# Shaping a minibinder against an FeS-binding protein

The starting design is an 83-residue minibinder against an FeS-binding protein from unclassified Nitrospirota, possibly just one domain of it. Every structure and outcome here comes from computational prediction, not measurement.

Target sequence: MRRKVYLTFPRHLIQKSLIYQVGHQFEVVTNIRCASVTEDLGLVGLEFEGEPSEIKAALNFLEAEGVKVEPVVMDVVE

Starting design: SEPSEENLEVFRLLAEMLEKNDVDAAEVYRAAMEEGGFDEIDEMLAKAKEKMSFKEAKELNAALAHFILWVRYLKALAKKKKQ

Modelled complex:
Amino acid sequence: MRRKVYLTFPRHLIQKSLIYQVGHQFEVVTNIRCASVTEDLGLVGLEFEGEPSEIKAALNFLEAEGVKVEPVVMDVVE
Amino acid sequence: SEPSEENLEVFRLLAEMLEKNDVDAAEVYRAAMEEGGFDEIDEMLAKAKEKMSFKEAKELNAALAHFILWVRYLKALAKKKKQ
């Protein structure tokens, strides 16, 4: 399964290796599609590839850390 | 401010993985700094990824995504300080 999301990192979370930790902790491949980064905020378009349960777990981890997760609805394929 | 030791380790591993797979790390780093460079990076990695295990592709892509976020942040900080 492939799923695109927009991730919004507050400044203090940009300094953490959260995306690297996701790739380490979960059986998902992450692919960065876009980035819009200022001194206060990082917006990243990230595509996940993996089993649906692994993708959901990865997104839950990011939300628990304080990352805003917004699914890209137009890319959902049934 | 300076990258943490954890971030430096991730960047070192990224460089090692790129070189192991015959990808010019300097070219990847240049493309990461540029608008639209992500398509160029995808092209650089396409052949290497055909030969990679799932584990290798997962770790490479995760390290690369973190690197891009970090260098774009540093670029934003530098732009503010200059102006």
């Amino acid at each position: 399964m492939r799923r695109k999301v927009y991730l919004t990192f507050p400044r203090h979370l940009i300094q953490k290796s959260l995306i690297y930790q996701v790739g380490h902790q979960f059986e998902v491949v992450t692919n960065i599609r876009c980035a819009s980064v200022t001194e206060d905020l990082g917006l990243v378009g990230l595509e996940f590839e993996g089993e649906p349960s692994e993708i959901k777990a990865a997104l839950n981890f990011l939300e628990a850390e304080g990352v805003k997760v917004e699914p890209v609805v137009m890319d959902v394929v049934e | 401010s300076e990258p943490s030791e954890e971030n430096l380790e991730v960047f070192r591993l990224l460089a090692e993985m790129l070189e192991k797979n015959d990808v010019d790390a300097a070219e990847v780093y240049r493309a990461a700094m540029e608008e639209g460079g992500f398509d160029e990076i995808d092209e650089m990695l396409a052949k290497a990824k055909e030969k990679m295990s799932f584990k290798e592709a997962k770790e490479l892509n995760a390290a690369l995504a973190h690197f891009i976020l970090w260098v774009r942040y540093l670029k934003a900080l530098a732009k503010k300080k200059k102006q």

The binder's fourth helix lies across the target's strands and the helical stretch around target Ile19 and Tyr20. Its first helix reaches target Gln15, Ser17 and Tyr20, while its third meets target Arg33 to Ala35. Each design mutates the parent sequence, meaning the best binder so far.

## Along the fourth helix

Problem: His66, in the fourth helix, rests on target Ser17. Would ordering His66Met give a better binder?

Solution: No, a worse one is predicted. Methionine still touches target Ser17, but probably suits this polar spot less well.

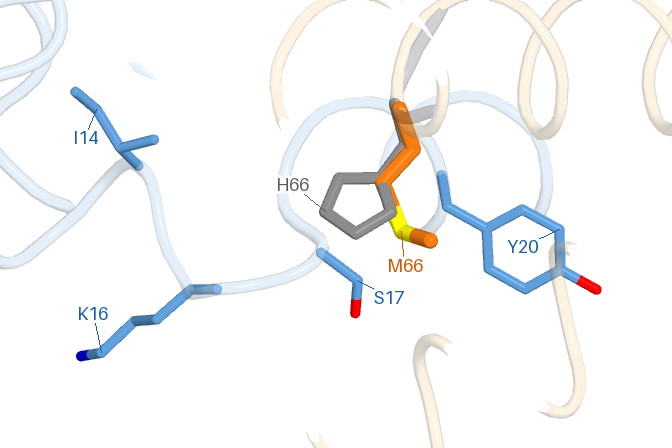
His66Met near target Ser17 and Tyr20, with the old side chain gray, the new one orange and target residues blue. Here and below, any dashes link polar atoms that lie close in one sampled model; the discussion ignores those that don't recur across predictions.

Problem: Ala57 grazes target Val29, and Leu77 lies against target Glu39. Is Ala57Glu + Leu77Phe bad news for binding?

Solution: Neither good nor bad, as modelled. Glu57 settles on target Val29, while Phe77 leaves target Glu39 and only brushes target Arg11. Gain and loss may cancel.

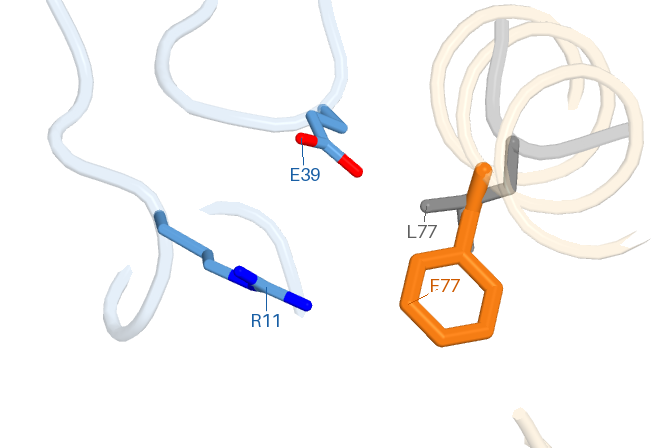
Leu77Phe with target Arg11 and Glu39.

Problem: Glu59 skims target Tyr20 and His24, and His66 meets target Ser17. After Glu59Leu + His66Asp, does the binder attach better?

Solution: Yes, it is predicted to, and this becomes the parent sequence. Leu59 packs against both target rings, and Asp66 hydrogen-bonds to the backbone of target Ile19 and Tyr20. A short carboxylate suits exposed backbone amides, though either mutation could supply the gain.

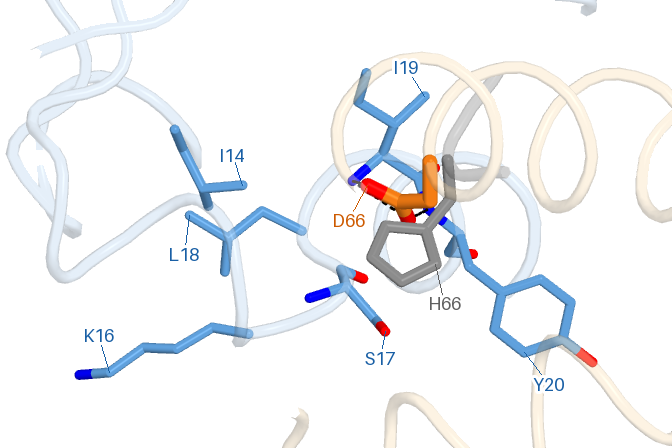
His66Asp with target Ser17, Ile19 and Tyr20.

Problem: Ala62 sits against target Ile19 and Tyr20, and Leu77 against target Glu39. Is Ala62Ser + Leu77Ile positive, negative or null for affinity?

Solution: Null, by prediction. Both replacements keep their partners, probably because their sizes change little.

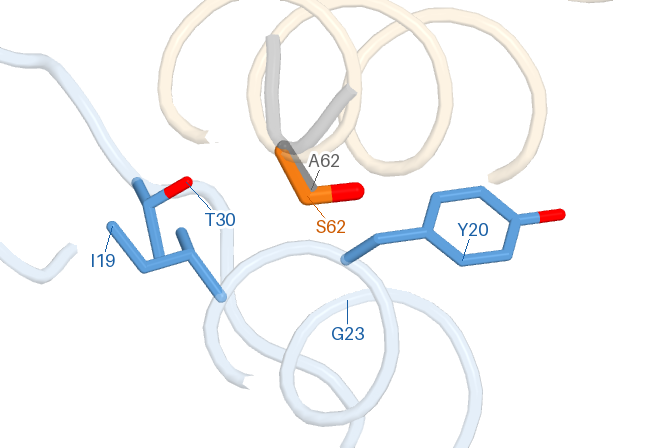
Ala62Ser with target Ile19 and Tyr20.

Problem: Lys58 hydrogen-bonds to the backbone of target Gly23 and Phe26 and forms a salt bridge with target Glu27. Does Lys58Arg improve binding?

Solution: No, computed binding stays about the same. Arginine loses the salt bridge but keeps the backbone bonds, which may matter more.

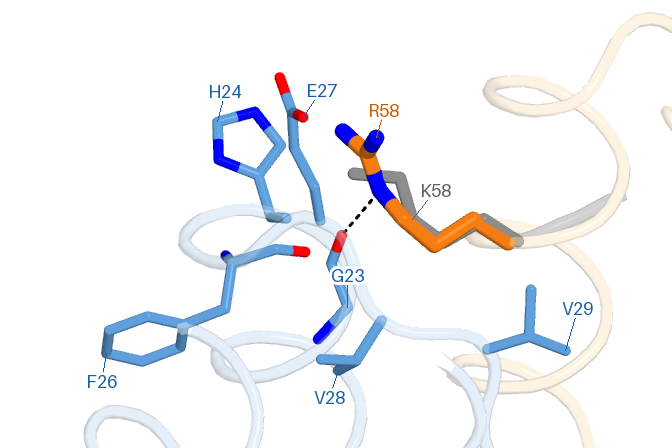
Lys58Arg with target Gly23, Phe26 and Glu27.

Problem: Ser1, at the binder's tip, has no steady partner, while Asp66 holds the target backbone. Would you call Ser1Arg + Asp66Met stronger or weaker?

Solution: Far weaker, in the model. Met66 loses the backbone hydrogen bonds, and Arg1 brings positive charge near target Arg11. Both could hurt, though methionine at 66 has already fared poorly alone.

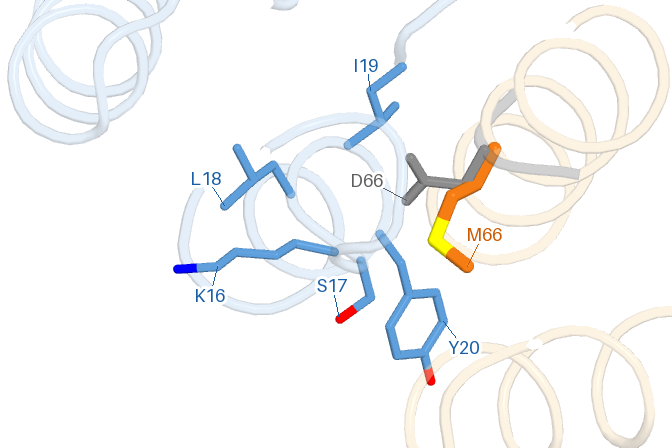
Asp66Met with target Ser17, Ile19 and Tyr20.

## Around the target's strands

Problem: Asn7, in the first helix, hydrogen-bonds to target Gln15 and Ser17. Ala65, in the fourth, touches target Ile19. Would ordering Asn7Ile + Ala65Met give a better binder?

Solution: No, the prediction is worse. Met65 reaches further, to target Asn31, Ile32 and Leu46, but Ile7 gives up the hydrogen bonds. Crowding at 65 or the loss of polarity at 7 could be responsible.

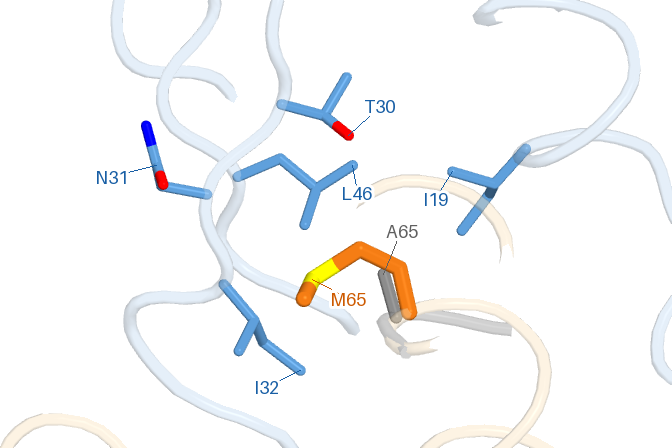
Ala65Met with target Ile19, Ile32 and Leu46.

Problem: Phe38, in the third helix, covers target Ile32 through Ala35, while Ala57 has no steady contact. Is Phe38Leu + Ala57Leu bad news?

Solution: No, it is predicted good news, and both mutations join the parent sequence. Leu38 retains only target Cys34, while Leu57 meets target Val29. That nonpolar pairing may help, as may new packing by binder Ala65, Leu69 and Tyr73 on the strands.

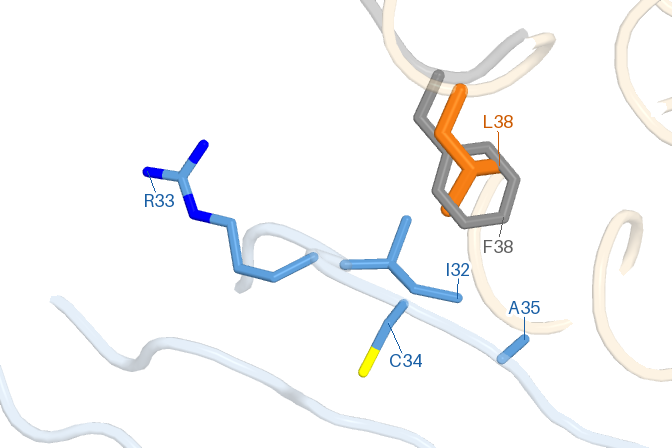
Phe38Leu with target Ile32 through Ala35.

Problem: Tyr73, in the fourth helix, contacts target Arg11, Ile14, Val37 and Glu39. After Tyr73Phe, does the binder attach better?

Solution: No, it is expected to attach about as before. The same contacts survive, suggesting that the hydroxyl is dispensable.

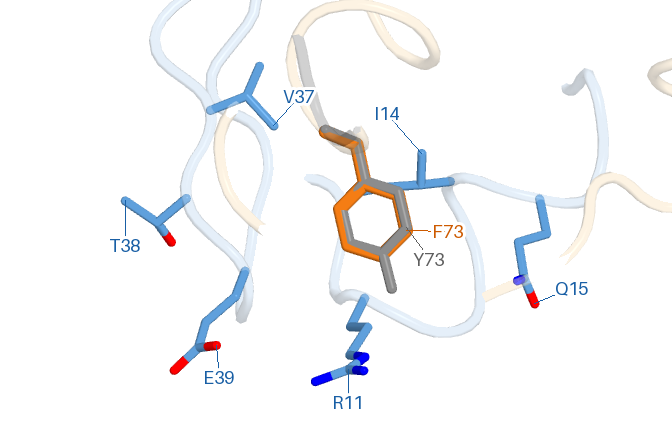
Tyr73Phe with target Arg11, Ile14, Val37 and Glu39.

Problem: Ala65 touches target Ile19 and Ile32, and Asp66 bonds to the target backbone. How would you rate Ala65Leu + Asp66Glu for affinity?

Solution: Strongly negative, by prediction. Leu65 adds target Leu46 and Glu66 still bonds to the backbone, but binder Leu69 loses target Ile14 and Val37. The larger side chains may disturb how the helix sits.

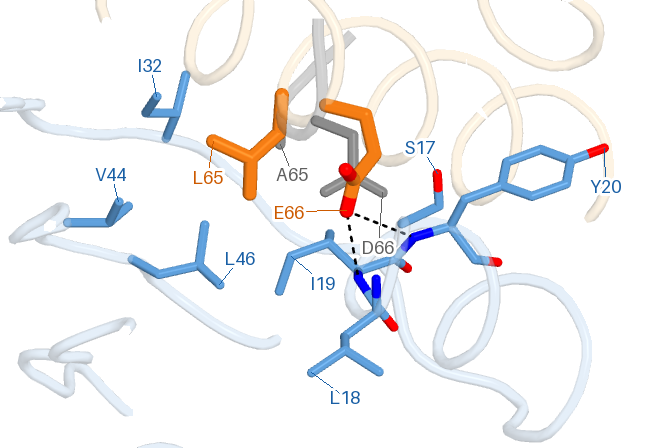
Ala65Leu + Asp66Glu with target Ile19, Tyr20, Ile32 and Leu46.

## The edge by target Glu27

Problem: Phe54, early in the fourth helix, lies over target Glu27, Val28 and Val29, and Lys58 pairs with target Glu27. Does Phe54Arg + Lys58Arg improve binding?

Solution: No, modelled binding is about unchanged. Arg54 has no steady contact, but Arg58 keeps the backbone bonds and covers that patch, perhaps compensating.

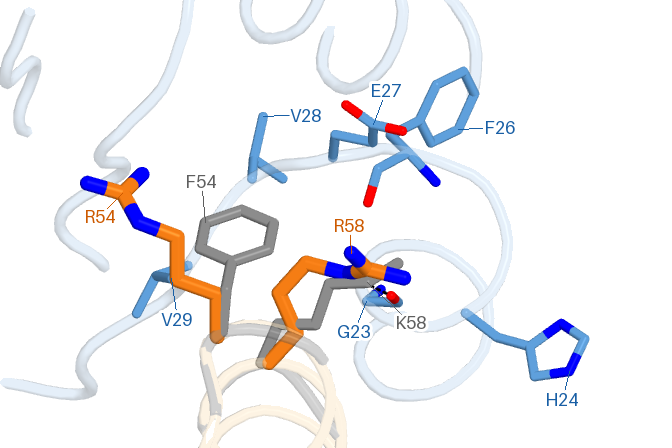
Phe54Arg + Lys58Arg with target Gly23 and Phe26 through Val29.

Problem: Ser1 just brushes target Gln15, and Phe54 covers target Glu27 to Val29. Is Ser1His + Phe54Trp stronger or weaker?

Solution: Weaker, as computed. Both new residues keep the old partners, so the contacts leave the drop unexplained.

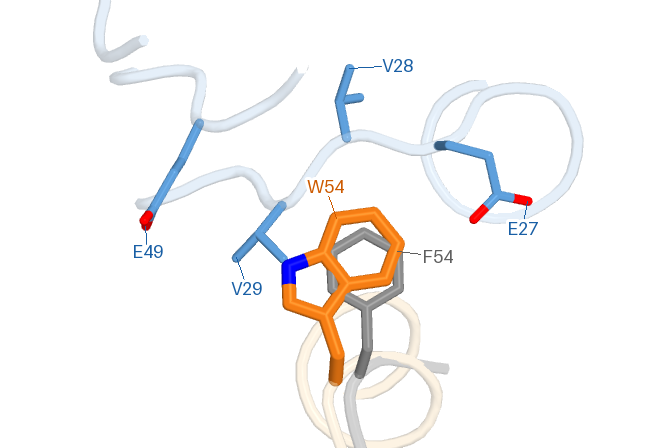
Phe54Trp with target Glu27, Val28 and Val29.

## The first helix and its neighbours

Problem: Leu13, in the first helix, grazes target Tyr20, and Ala65 meets target Ile19 and Ile32. Would ordering Leu13Met + Ala65Val give a better binder?

Solution: No, an equivalent one is predicted. Met13 packs against target Tyr20 and Val65 reaches target Leu46. Position 65 seems to tolerate modest growth.

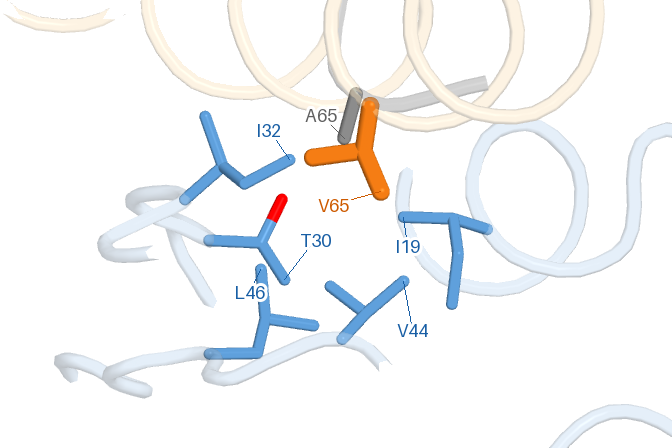
Ala65Val with target Ile19, Ile32 and Leu46.

Problem: Pro3, at the start of the first helix, has no lasting target contact. Is Pro3Tyr bad news?

Solution: Neither good nor bad, in the model. Tyrosine finds no steady partner either, which probably explains the indifference.

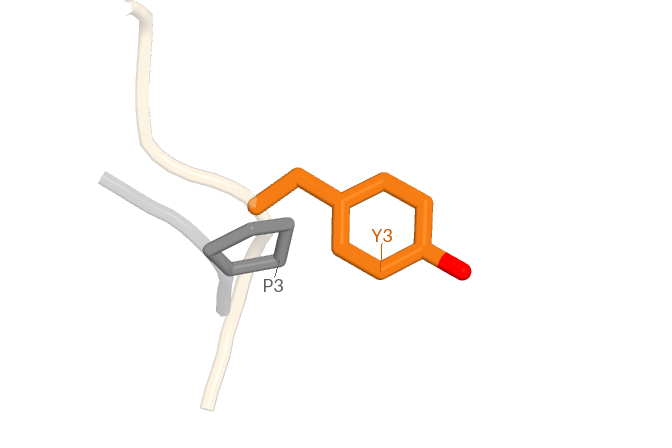
Pro3Tyr, with no target residue close enough to draw.

Problem: Asn7 hydrogen-bonds to target Gln15 and Ser17, and Trp70, in the fourth helix, leans on target Gln15. After Asn7Arg + Trp70Asp, does the binder attach better?

Solution: Yes, by prediction, and the pair enters the parent sequence. Arg7 loses the hydrogen bonds but stays against target Gln15, to which Asp70 now hydrogen-bonds. Polar neighbours may suit this glutamine, though neither mutation is tested alone.

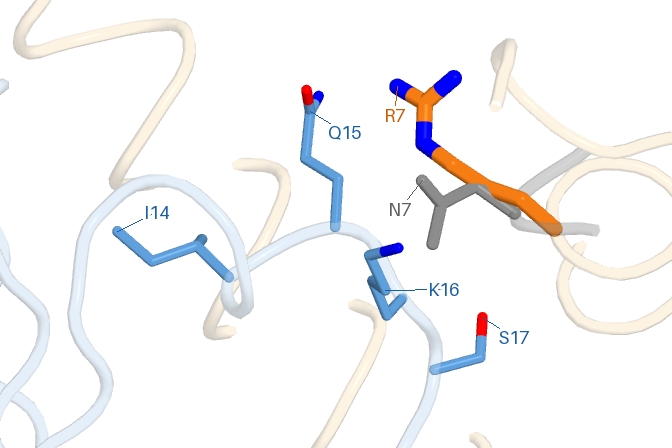
Asn7Arg with target Gln15 and Ser17.

Problem: Glu9, in the first helix, makes no steady target contact. Is Glu9Phe positive, negative or null for affinity?

Solution: Positive, as predicted, and it is kept. The new ring packs against target Tyr20, probably burying more of that aromatic surface.

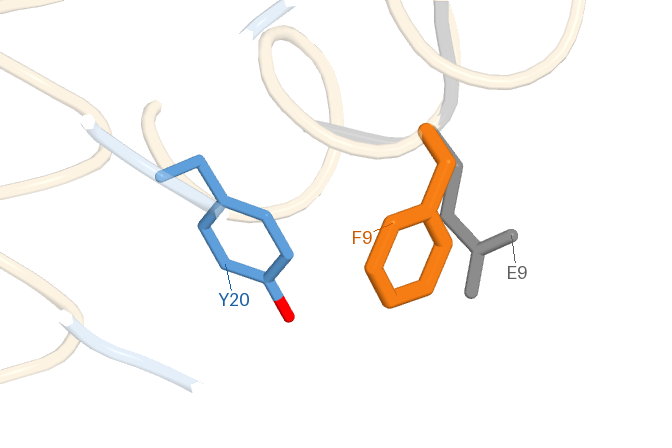
Glu9Phe with target Tyr20.

## What this target wants

The best design carries Asn7Arg + Glu9Phe + Phe38Leu + Ala57Leu + Glu59Leu + His66Asp + Trp70Asp. It is predicted to bind far better than the start, with a confidently modelled interface.

Final design: SEPSEERLFVFRLLAEMLEKNDVDAAEVYRAAMEEGGLDEIDEMLAKAKEKMSFKELKLLNAALADFILDVRYLKALAKKKKQ

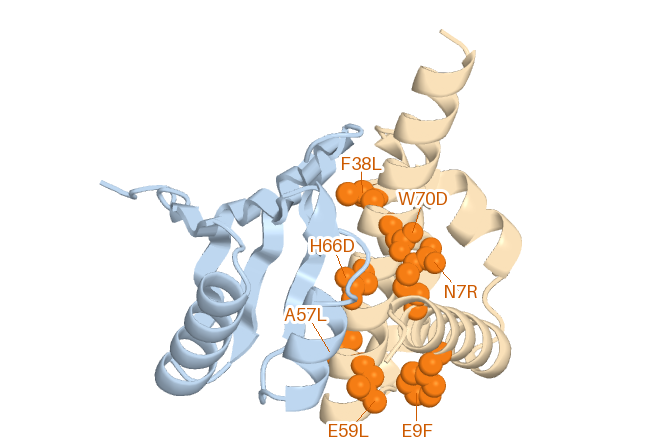
The final complex, with the target pale blue, the binder pale orange and side chains that differ from the start as orange spheres.

The predictions favor nonpolar cover for target Tyr20, from binder Phe9, Val10, Leu13 and Leu59; of these, only Phe9's benefit is isolated. They also favor aspartate at binder position 66 and lysine or arginine at 58 to hold the target backbone, with Arg7 and Asp70 beside target Gln15.

Along the strands, the favored binder has Leu57 on target Val29, Leu38 on target Cys34, and Leu69 and an aromatic ring at 73 over target Ile14 and Val37. Binder positions 62 and 65 appear best kept small.

The predictions argue most clearly against methionine at 66. With less certainty, because each comes paired with another mutation, they also discourage glutamate at 66, leucine or methionine at 65, isoleucine at 7, tryptophan at 54, and arginine or histidine at 1.